The target was the putative N-acetyltransferase YafP from Rhodobacterales.

Target sequence: MTPPTIRKGKPGDGPAAYALFYQAVHKGAAAFYEPKERAAWAPPCPAPDWEARLLSGHCIIGEDDSADMIGFMTLGKDGYLDFAYVAPAWMGKGVATAIYDEIERIARRENMAILSTEASYLAQRFLTRNGWQTDARQNVIRSSTTITNFRMSKALP

Starting minibinder sequence: MPKLVIRQTSDDFVRVRLINEKDETLISETVYLPGLKINEENVEKIKEKVLKILEEEIKKFTKKYEIEFIFYPSFIAR

In silico complex, binder last:
């Protein structure tokens, strides 16, 4: 299999990114979250500001050989990892690692001292393998449903 | 006193966390605030908008006037 092509996100990527995010939550996270939790996390329609949020920091897209989006991650200018998702059919094939390596390269280039996020159970596993630590387990309200996630961080010396 | 921590993640977005006295995060949301960067001029406007946008969530845990606000980046007048 050819490694994914890595590129910056651009205007127009919002619909594909949301479709990917929706599948990653509803299919990819099904082992960890109940249907009501997944619906609260990823509603069927994006908020009006979705693409603005997607592109507000560093948006890194992974594509397959057909230029279809198969993963994406976003890093805020303050070092907050807002989104980190891989299409369910592409999980376990090195896509997350390829995108994450570019994210960390950017973080180091911009001298970000610490990265932070609030990770799902699935993202926590991936980030732990990449040297992040779990700082707290938390139960947060999302659309009147309580969802468990994890505050995580990574110091960049 | 519960804390509402507001941090600038980009030019138009902030990350908002409500933290109780046990240091547990109860609310964590990204909030769209176009044109409102965290600074001395905008701080009162940002407080008002965040409290209004998250009113239903916040009132489940605390009253508006019983919240300590913390901003990142921080600012101090010179």
């Amino acid at each position: 299999m050819t490694p994914p092509t890595i590129r910056k996100g651009k205007p127009g990527d919002g619909p594909a990114a949301y479709a990917l995010f929706y599948q990653a939550v509803h299919k990819g996270a099904a082992a960890f979250y109940e249907p009501k939790e997944r619906a609260a996390w990823a509603p069927p329609c994006p908020a009006p500001d979705w693409e603005a949020r997607l592109l507000s920091g560093h948006c890194i897209i992974g594509e397959d050989d057909s230029a279809d989006m198969i993963g994406f991650m976003t890093l805020g200018k303050d070092g907050y990892l807002d989104f980190a998702y891989v299409a369910p059919a592409w999980m376990g094939k090195g896509v997350a690692t390829a995108i994450y390596d570019e994210i960390e390269r950017i973080a180091r280039r911009e001298n970000m001292a610490i990265l932070s996020t609030e990770a799902s159970y699935l993202a926590q596993r991936f980030l732990t393998r990449n040297g992040w630590q779990t700082d707290a387990r938390q139960n947060v309200i999302r659309s009147s449903t309580t969802i468990t996630n994890f505050r995580m961080s990574k110091a960049l010396p | 006193m519960p804390k509402l921590v507001i941090r600038q993640t980009s030019d138009d977005f902030v990350r908002v966390r409500l933290i109780n006295e046990k240091d547990e995060t109860l609310i964590s949301e990204t909030v769209y605030l176009p044109g409102l960067k965290i600074n001395e001029e905008n701080v009162e406007k940002i407080k008002e908008k965040v409290l209004k946008i998250l009113e239903e969530e916040i009132k489940k845990f605390t009253k508006k006037y019983e919240i300590e606000f913390i901003f990142y980046p921080s600012f101090i007048a010179r």

All structures and all effects of sequence changes were inferred from computational predictions, not measured.

## Trial 1

With Arg15Gln + Arg17Ile in the binder, the complex was predicted to be far less stable. On the binder's second strand, Arg15 had formed a salt bridge with target Glu118 and hydrogen-bonded to target Tyr80, while Arg17 lay against target Arg151. The variant could not be placed reliably. Both arginines had sat near like charges, but any relief of repulsion was apparently outweighed by the lost contacts.

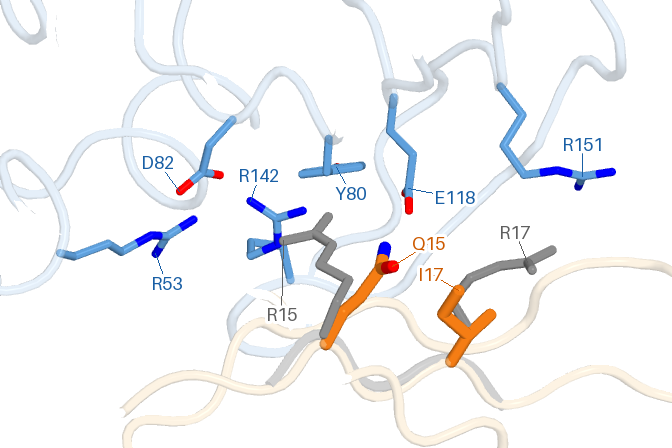
Arg15Gln + Arg17Ile overlaid on the earlier pose near target Tyr80, Glu118 and Arg151, with old side chains gray, new ones orange and target residues blue. Dashes in these pictures mark polar contacts in a single prediction; the text goes by what most predictions agree on, which may be fewer bonds.

## Trial 2

Thr9Tyr + Asp11Ala was flagged as probably binding much more loosely than the best design so far. Thr9, on the first strand, had made a backbone hydrogen bond with target Lys77 and rested on target Asp78; loop residue Asp11 only grazed that lysine. No dependable binding mode emerged, possibly because tyrosine crowded the backbone pairing.

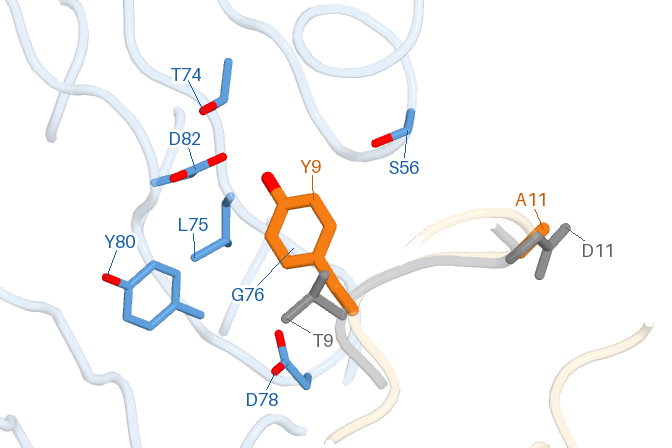
Thr9Tyr + Asp11Ala near target Gly76, Asp78 and Tyr80.

## Trial 3

Once Ser28Gln + Glu29Leu was introduced, predicted binding weakened sharply. On the third strand, Ser28 had hydrogen-bonded to target Glu118, and Glu29 had paired with target Arg142. The variant's position was uncertain, but leucine cannot form that salt bridge, and glutamine may have been too long to replace serine.

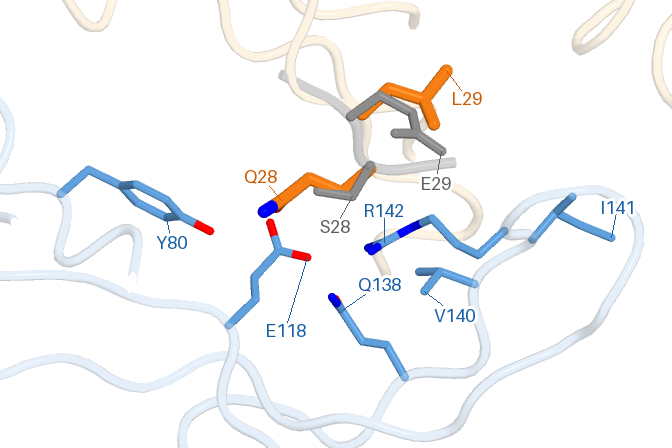
Ser28Gln + Glu29Leu overlaid on the earlier pose near target Glu118 and Arg142.

## Trial 4

The Thr30Met + Tyr32His change raised predicted affinity and was carried forward. Thr30, on the third strand, had hydrogen-bonded to target Arg53. Methionine gave up that bond but packed across target Arg53, Tyr80 and Asp82, as suits a long, flexible side chain. His32 kept tyrosine's contact with target Asp49 and added a hydrogen bond to it. Either change could have driven the gain.

Contacts also shifted around target Asp78, which gained a salt bridge from binder Arg15 and a hydrogen bond from binder Thr9. Binder Arg7 lost its bonds to target Asp78 and Ser116.

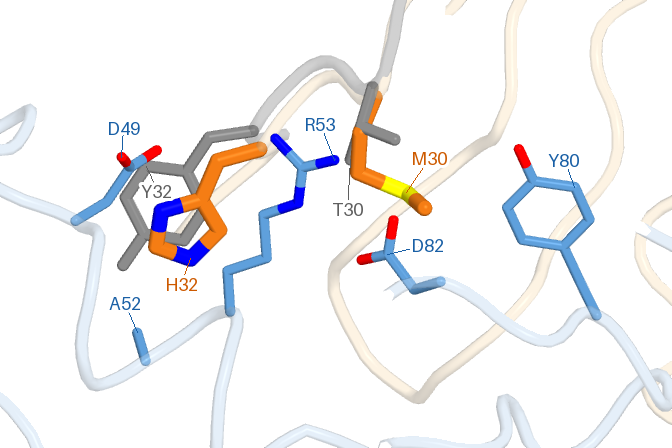
Thr30Met + Tyr32His near target Asp49, Arg53, Tyr80 and Asp82.

## Trial 5

With Ser10Glu + Phe75Tyr, the modelled complex was much less stable. Ser10, on the first strand, had touched target Ser56, and loop residue Phe75 had rested on target Lys77. The variant had no trustworthy placement, and the old contacts did not explain why.

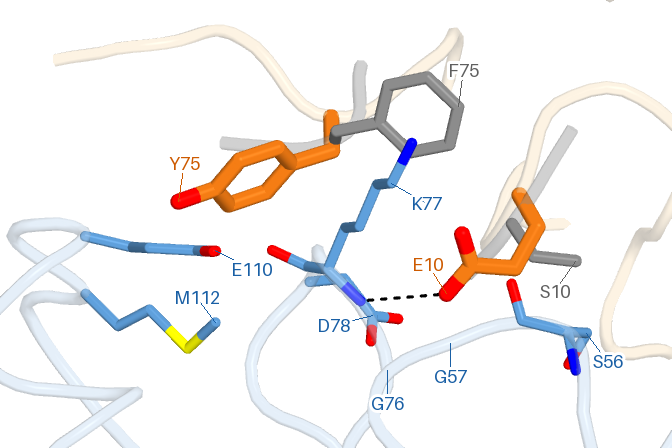
Ser10Glu + Phe75Tyr near target Ser56, Gly76 and Lys77.

## Trial 6

Lys60Leu + Ala77Asn + Arg78Gln was predicted to be about indistinguishable from the best design so far and was not kept. On the binder's helix, Leu60 exchanged lysine's hydrogen bond to target Ser144 for hydrophobic contact with target Ile141. In the terminal loop, Ala77 had packed against target Met112 and Arg78 had brushed target Ile114; neither replacement held a steady contact. These effects were either small or offset one another.

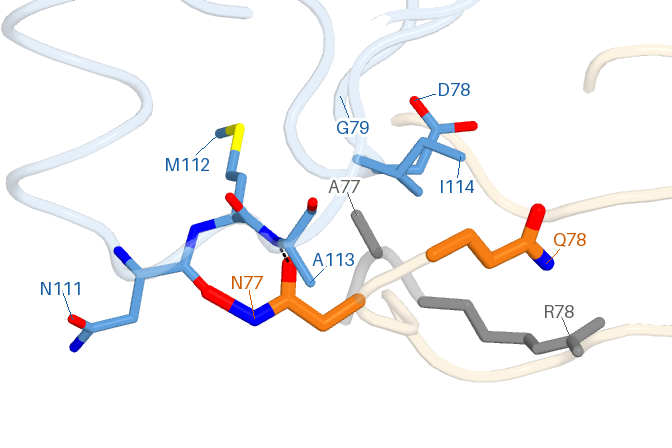
Ala77Asn + Arg78Gln near target Met112 and Ile114.

## Trial 7

After Arg7Lys + Glu29Leu + Met30Ser, the binder was expected to hold the target far more loosely, and no reliable pose was found. Arg7 had been only marginally in contact with target Asp78. The likelier costs were removing Glu29's charge pairing with target Arg142 and shortening Met30, since serine could hardly span target Arg53, Tyr80 and Asp82.

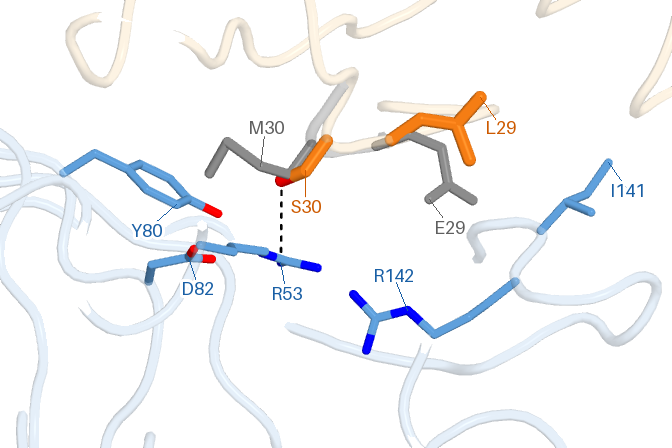
Glu29Leu + Met30Ser near target Arg53, Tyr80 and Arg142.

## Trial 8

The Thr9His + Lys60Leu + Ser74Asn change boosted predicted affinity, and the variant became the best design so far. His9 retained threonine's backbone bond to target Lys77 and hydrogen bond to target Asp78, while adding packing on target Gly76, Asp78 and Tyr80. Binder Phe75 also settled against target Asp78.

Leu60 lost the bond to target Ser144 and only skimmed target Ile141, and position 74 made no lasting contact before or after. Histidine, a ring that can both pack and hydrogen-bond, was therefore the most plausible contributor, although it was not tested alone.

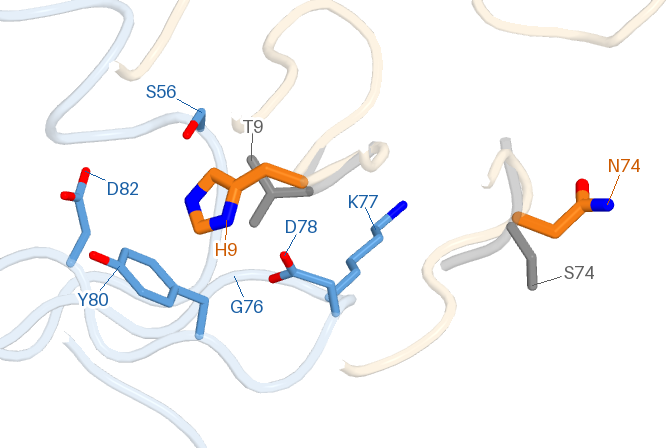
Thr9His + Ser74Asn with target Gly76, Lys77, Asp78 and Tyr80.

## Trial 9

With Leu60Pro + Phe75Leu + Arg78Ala, the complex was computed to be less stable. None of the new residues engaged the target steadily. Phe75's packing on target Lys77 and Asp78 disappeared, as did the light contacts of Leu60 and Arg78. Elsewhere, binder Arg17 left target Arg151, while binder Arg7 and Phe13 gained some packing. Proline may also have distorted the helix.

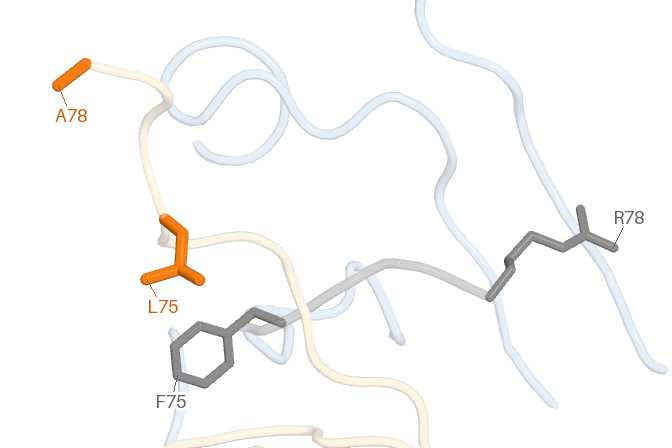
Phe75Leu + Arg78Ala with the old binder overlaid on the new pose and no target residue near enough to draw.

## Trial 10

Phe13His + Arg15His + Arg17Lys was flagged as probably much weaker in binding than the best design so far. On the second strand, Phe13 had covered Ala52, Arg53 and Ser56 of a target helix, Arg15 had bridged to target Asp78, and Arg17 had leaned on target Arg151. The variant could not be positioned with confidence. Histidine is more polar than phenylalanine, and shorter and less often charged than arginine, so it may have served poorly at both positions.

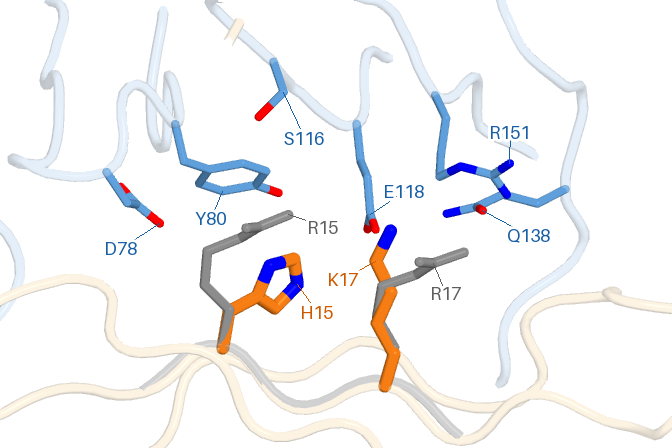
Arg15His + Arg17Lys overlaid on the earlier pose near target Asp78, Tyr80 and Arg151.

## Trial 11

Once Glu21Asp + Ser28Ile + Arg78Asp was in place, modelled binding was far looser. Ile28 pressed a nonpolar side chain against target Glu118, where serine had supplied a hydrogen bond, probably a poor exchange beside a carboxylate. Position 21 stayed clear of the target, and Asp78 lost arginine's faint contacts. Binder Thr25 lost its packing on target Gln138 and Val140, and binder Arg17 came off target Arg151. A new salt bridge from binder Asp23 to target Arg151 did not compensate.

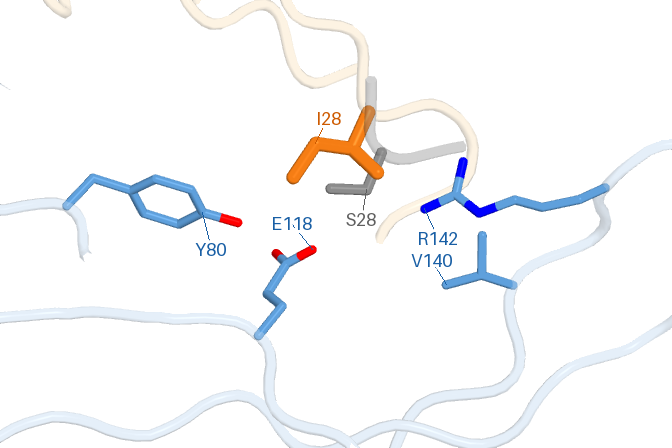
Ser28Ile near target Tyr80, Glu118 and Arg142.

## Trial 12

The Phe13Lys + Ala77Lys change severely compromised predicted affinity and left the binding mode unresolved. Ala77 had scarcely reached target Asp78 and Ile114, so suspicion fell on position 13. Lysine there removed the ring from the target helix and would have brought a positive charge close to target Arg53.

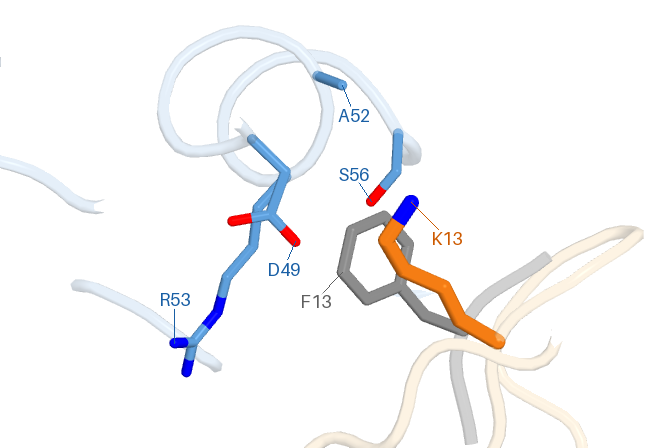
Phe13Lys near target Ala52, Arg53 and Ser56.

## Trial 13

With Gln8Arg + Phe13Pro + Leu26Ala, the predicted complex was far less stable and had no well-defined pose. Gln8 had barely met target Asp78, and Leu26 had bonded to target Ile141 through its backbone, which alanine could in principle still do. Proline seemed the most disruptive change, since it removed Phe13's ring and fits poorly within a strand.

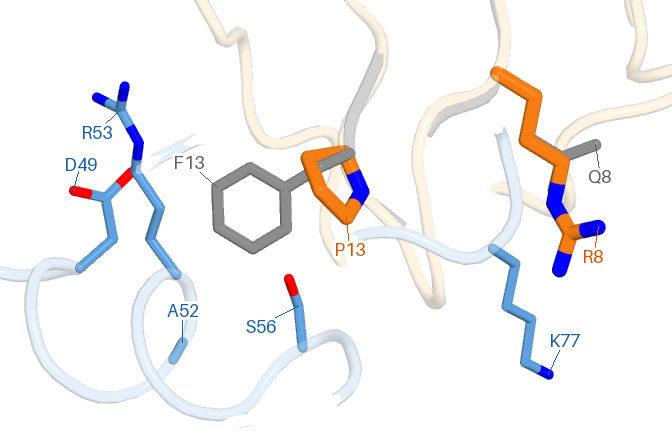
Gln8Arg + Phe13Pro overlaid on the earlier pose near target Arg53, Ser56 and Lys77.

## Trial 14

Phe75Tyr + Arg78Gln was expected to bind about as well as the best design so far and was not retained. Tyr75 packed on target Lys77 and Asp78 just as phenylalanine had, and Gln78, like arginine, only brushed the surface around target Ile114. Tyrosine was thus tolerated here, despite having been part of the poorly scoring pair in trial 5.

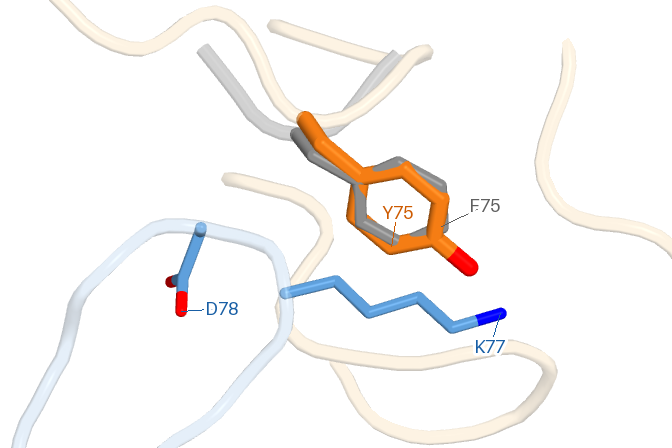
Phe75Tyr beside target Lys77 and Asp78.

## Trial 15

After Ser10Thr + Phe75Val, the binder was predicted to bind much as before, and the variant was set aside. Thr10 kept serine's contact with target Ser56 and added a hydrogen bond, while Val75 lost the ring's packing on target Lys77 and Asp78. The two may have cancelled, or the ring may have contributed little.

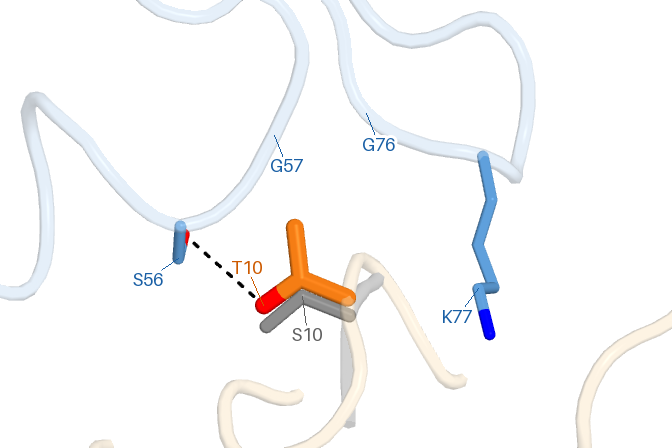
Ser10Thr near target Ser56, Gly57 and Lys77.

## Trial 16

The Ser10Glu + Arg78Gln change improved predicted affinity and was adopted. Whereas Ser10 had touched only target Ser56, the longer glutamate also packed along target Gly57, Gly76 and Lys77 and hydrogen-bonded to that lysine's backbone. Gln78 replaced arginine's glancing contacts with a hydrogen bond to target Asp135. Binder His9 lost contact with target Gly76, and binder Met30 with target Asp82.

Arg78Gln had accompanied neutral results in trials 6 and 14, which pointed toward Glu10 without isolating it. Glu10 had also featured in the large drop of trial 5, alongside Tyr75 and before His9 was present, so its effect apparently depended on context.

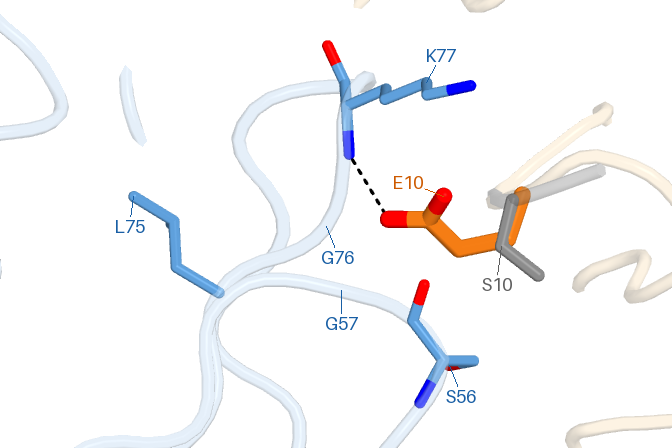
Ser10Glu near target Ser56, Gly57, Gly76 and Lys77.

## Trial 17

With Phe13Pro + Ile27Arg, the computed stability of the complex fell steeply, and the variant could not be placed reliably. Ile27 had only grazed target Ile141, whereas Phe13 had again been lying across the target helix. Loss of that ring was the likelier cause, though arginine might also have disturbed the binder's third strand.

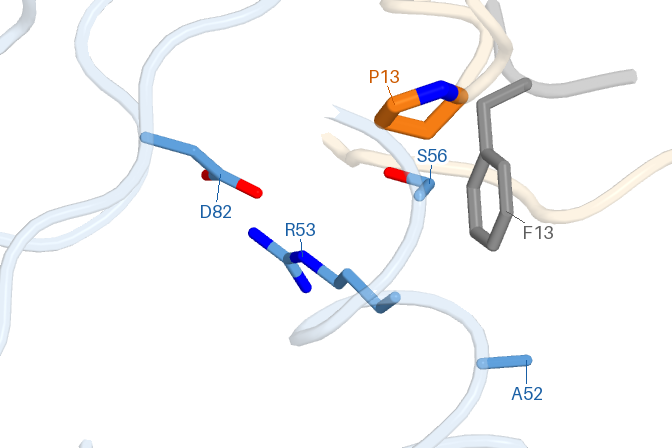
Phe13Pro overlaid on the earlier pose near target Ala52, Arg53 and Ser56.

## Trial 18

His9Phe + Phe13Leu + Glu29Trp was flagged as probably binding far more loosely than the best design so far. No credible pose resulted. Phenylalanine could not reproduce His9's side-chain hydrogen bonding at target Asp78, leucine offered the target helix no flat ring, and tryptophan lacked Glu29's charge for target Arg142. Any of these could have been responsible.

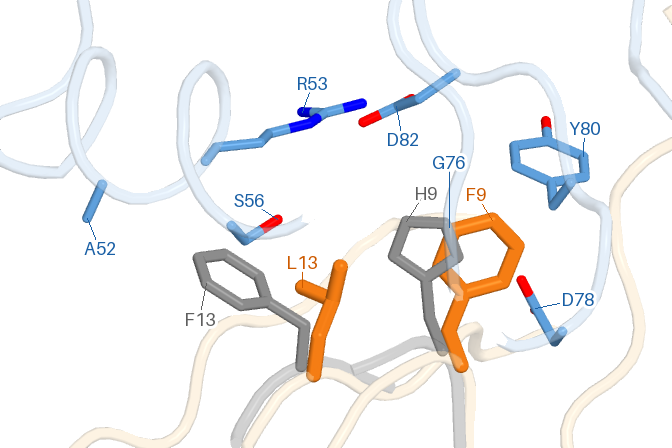
His9Phe + Phe13Leu overlaid on the earlier pose near target Arg53, Ser56, Asp78 and Tyr80.

## Design preferences of YafP

The best design overall came from trial 16 and carried Thr9His + Ser10Glu + Thr30Met + Tyr32His + Lys60Leu + Ser74Asn + Arg78Gln. It had a confidently modelled interface and was predicted to bind far better than the starting design.

Final minibinder sequence: MPKLVIRQHEDDFVRVRLINEKDETLISEMVHLPGLKINEENVEKIKEKVLKILEEEIKLFTKKYEIEFIFYPNFIAQ

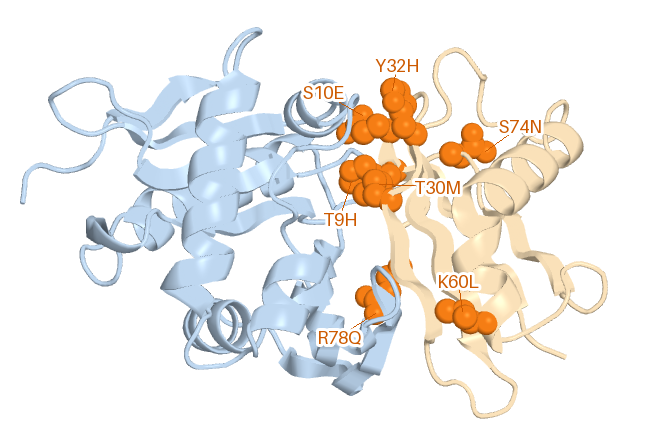
The final complex, with the target pale blue, the binder pale orange and side chains that differ from the start as orange spheres.

The predictions favored an interface carried by the binder's strands, with backbone hydrogen bonds from position 9 to target Lys77 and from position 26 to target Ile141. The preferred side chains were phenylalanine at 13 against the target helix, arginine at 15 for target Asp78 and Tyr80, a small hydroxyl at 28 for target Glu118, and an acid at 29 for target Arg142. Gains accompanied residues that broadened packing or added hydrogen bonds: histidine at 9 and 32 beside target aspartates, methionine at 30 over target Arg53 and Tyr80, and, in this background, glutamate at 10. The terminal loop was more tolerant.

The predictions disfavored replacing Phe13, Glu29 or the Arg15 and Arg17 pair, enlarging Ser28, shortening Met30, and putting tyrosine or phenylalanine at 9. Because every trial combined changes, these preferences remained inferences, best supported at Phe13 and Glu29, where the drops recurred most often.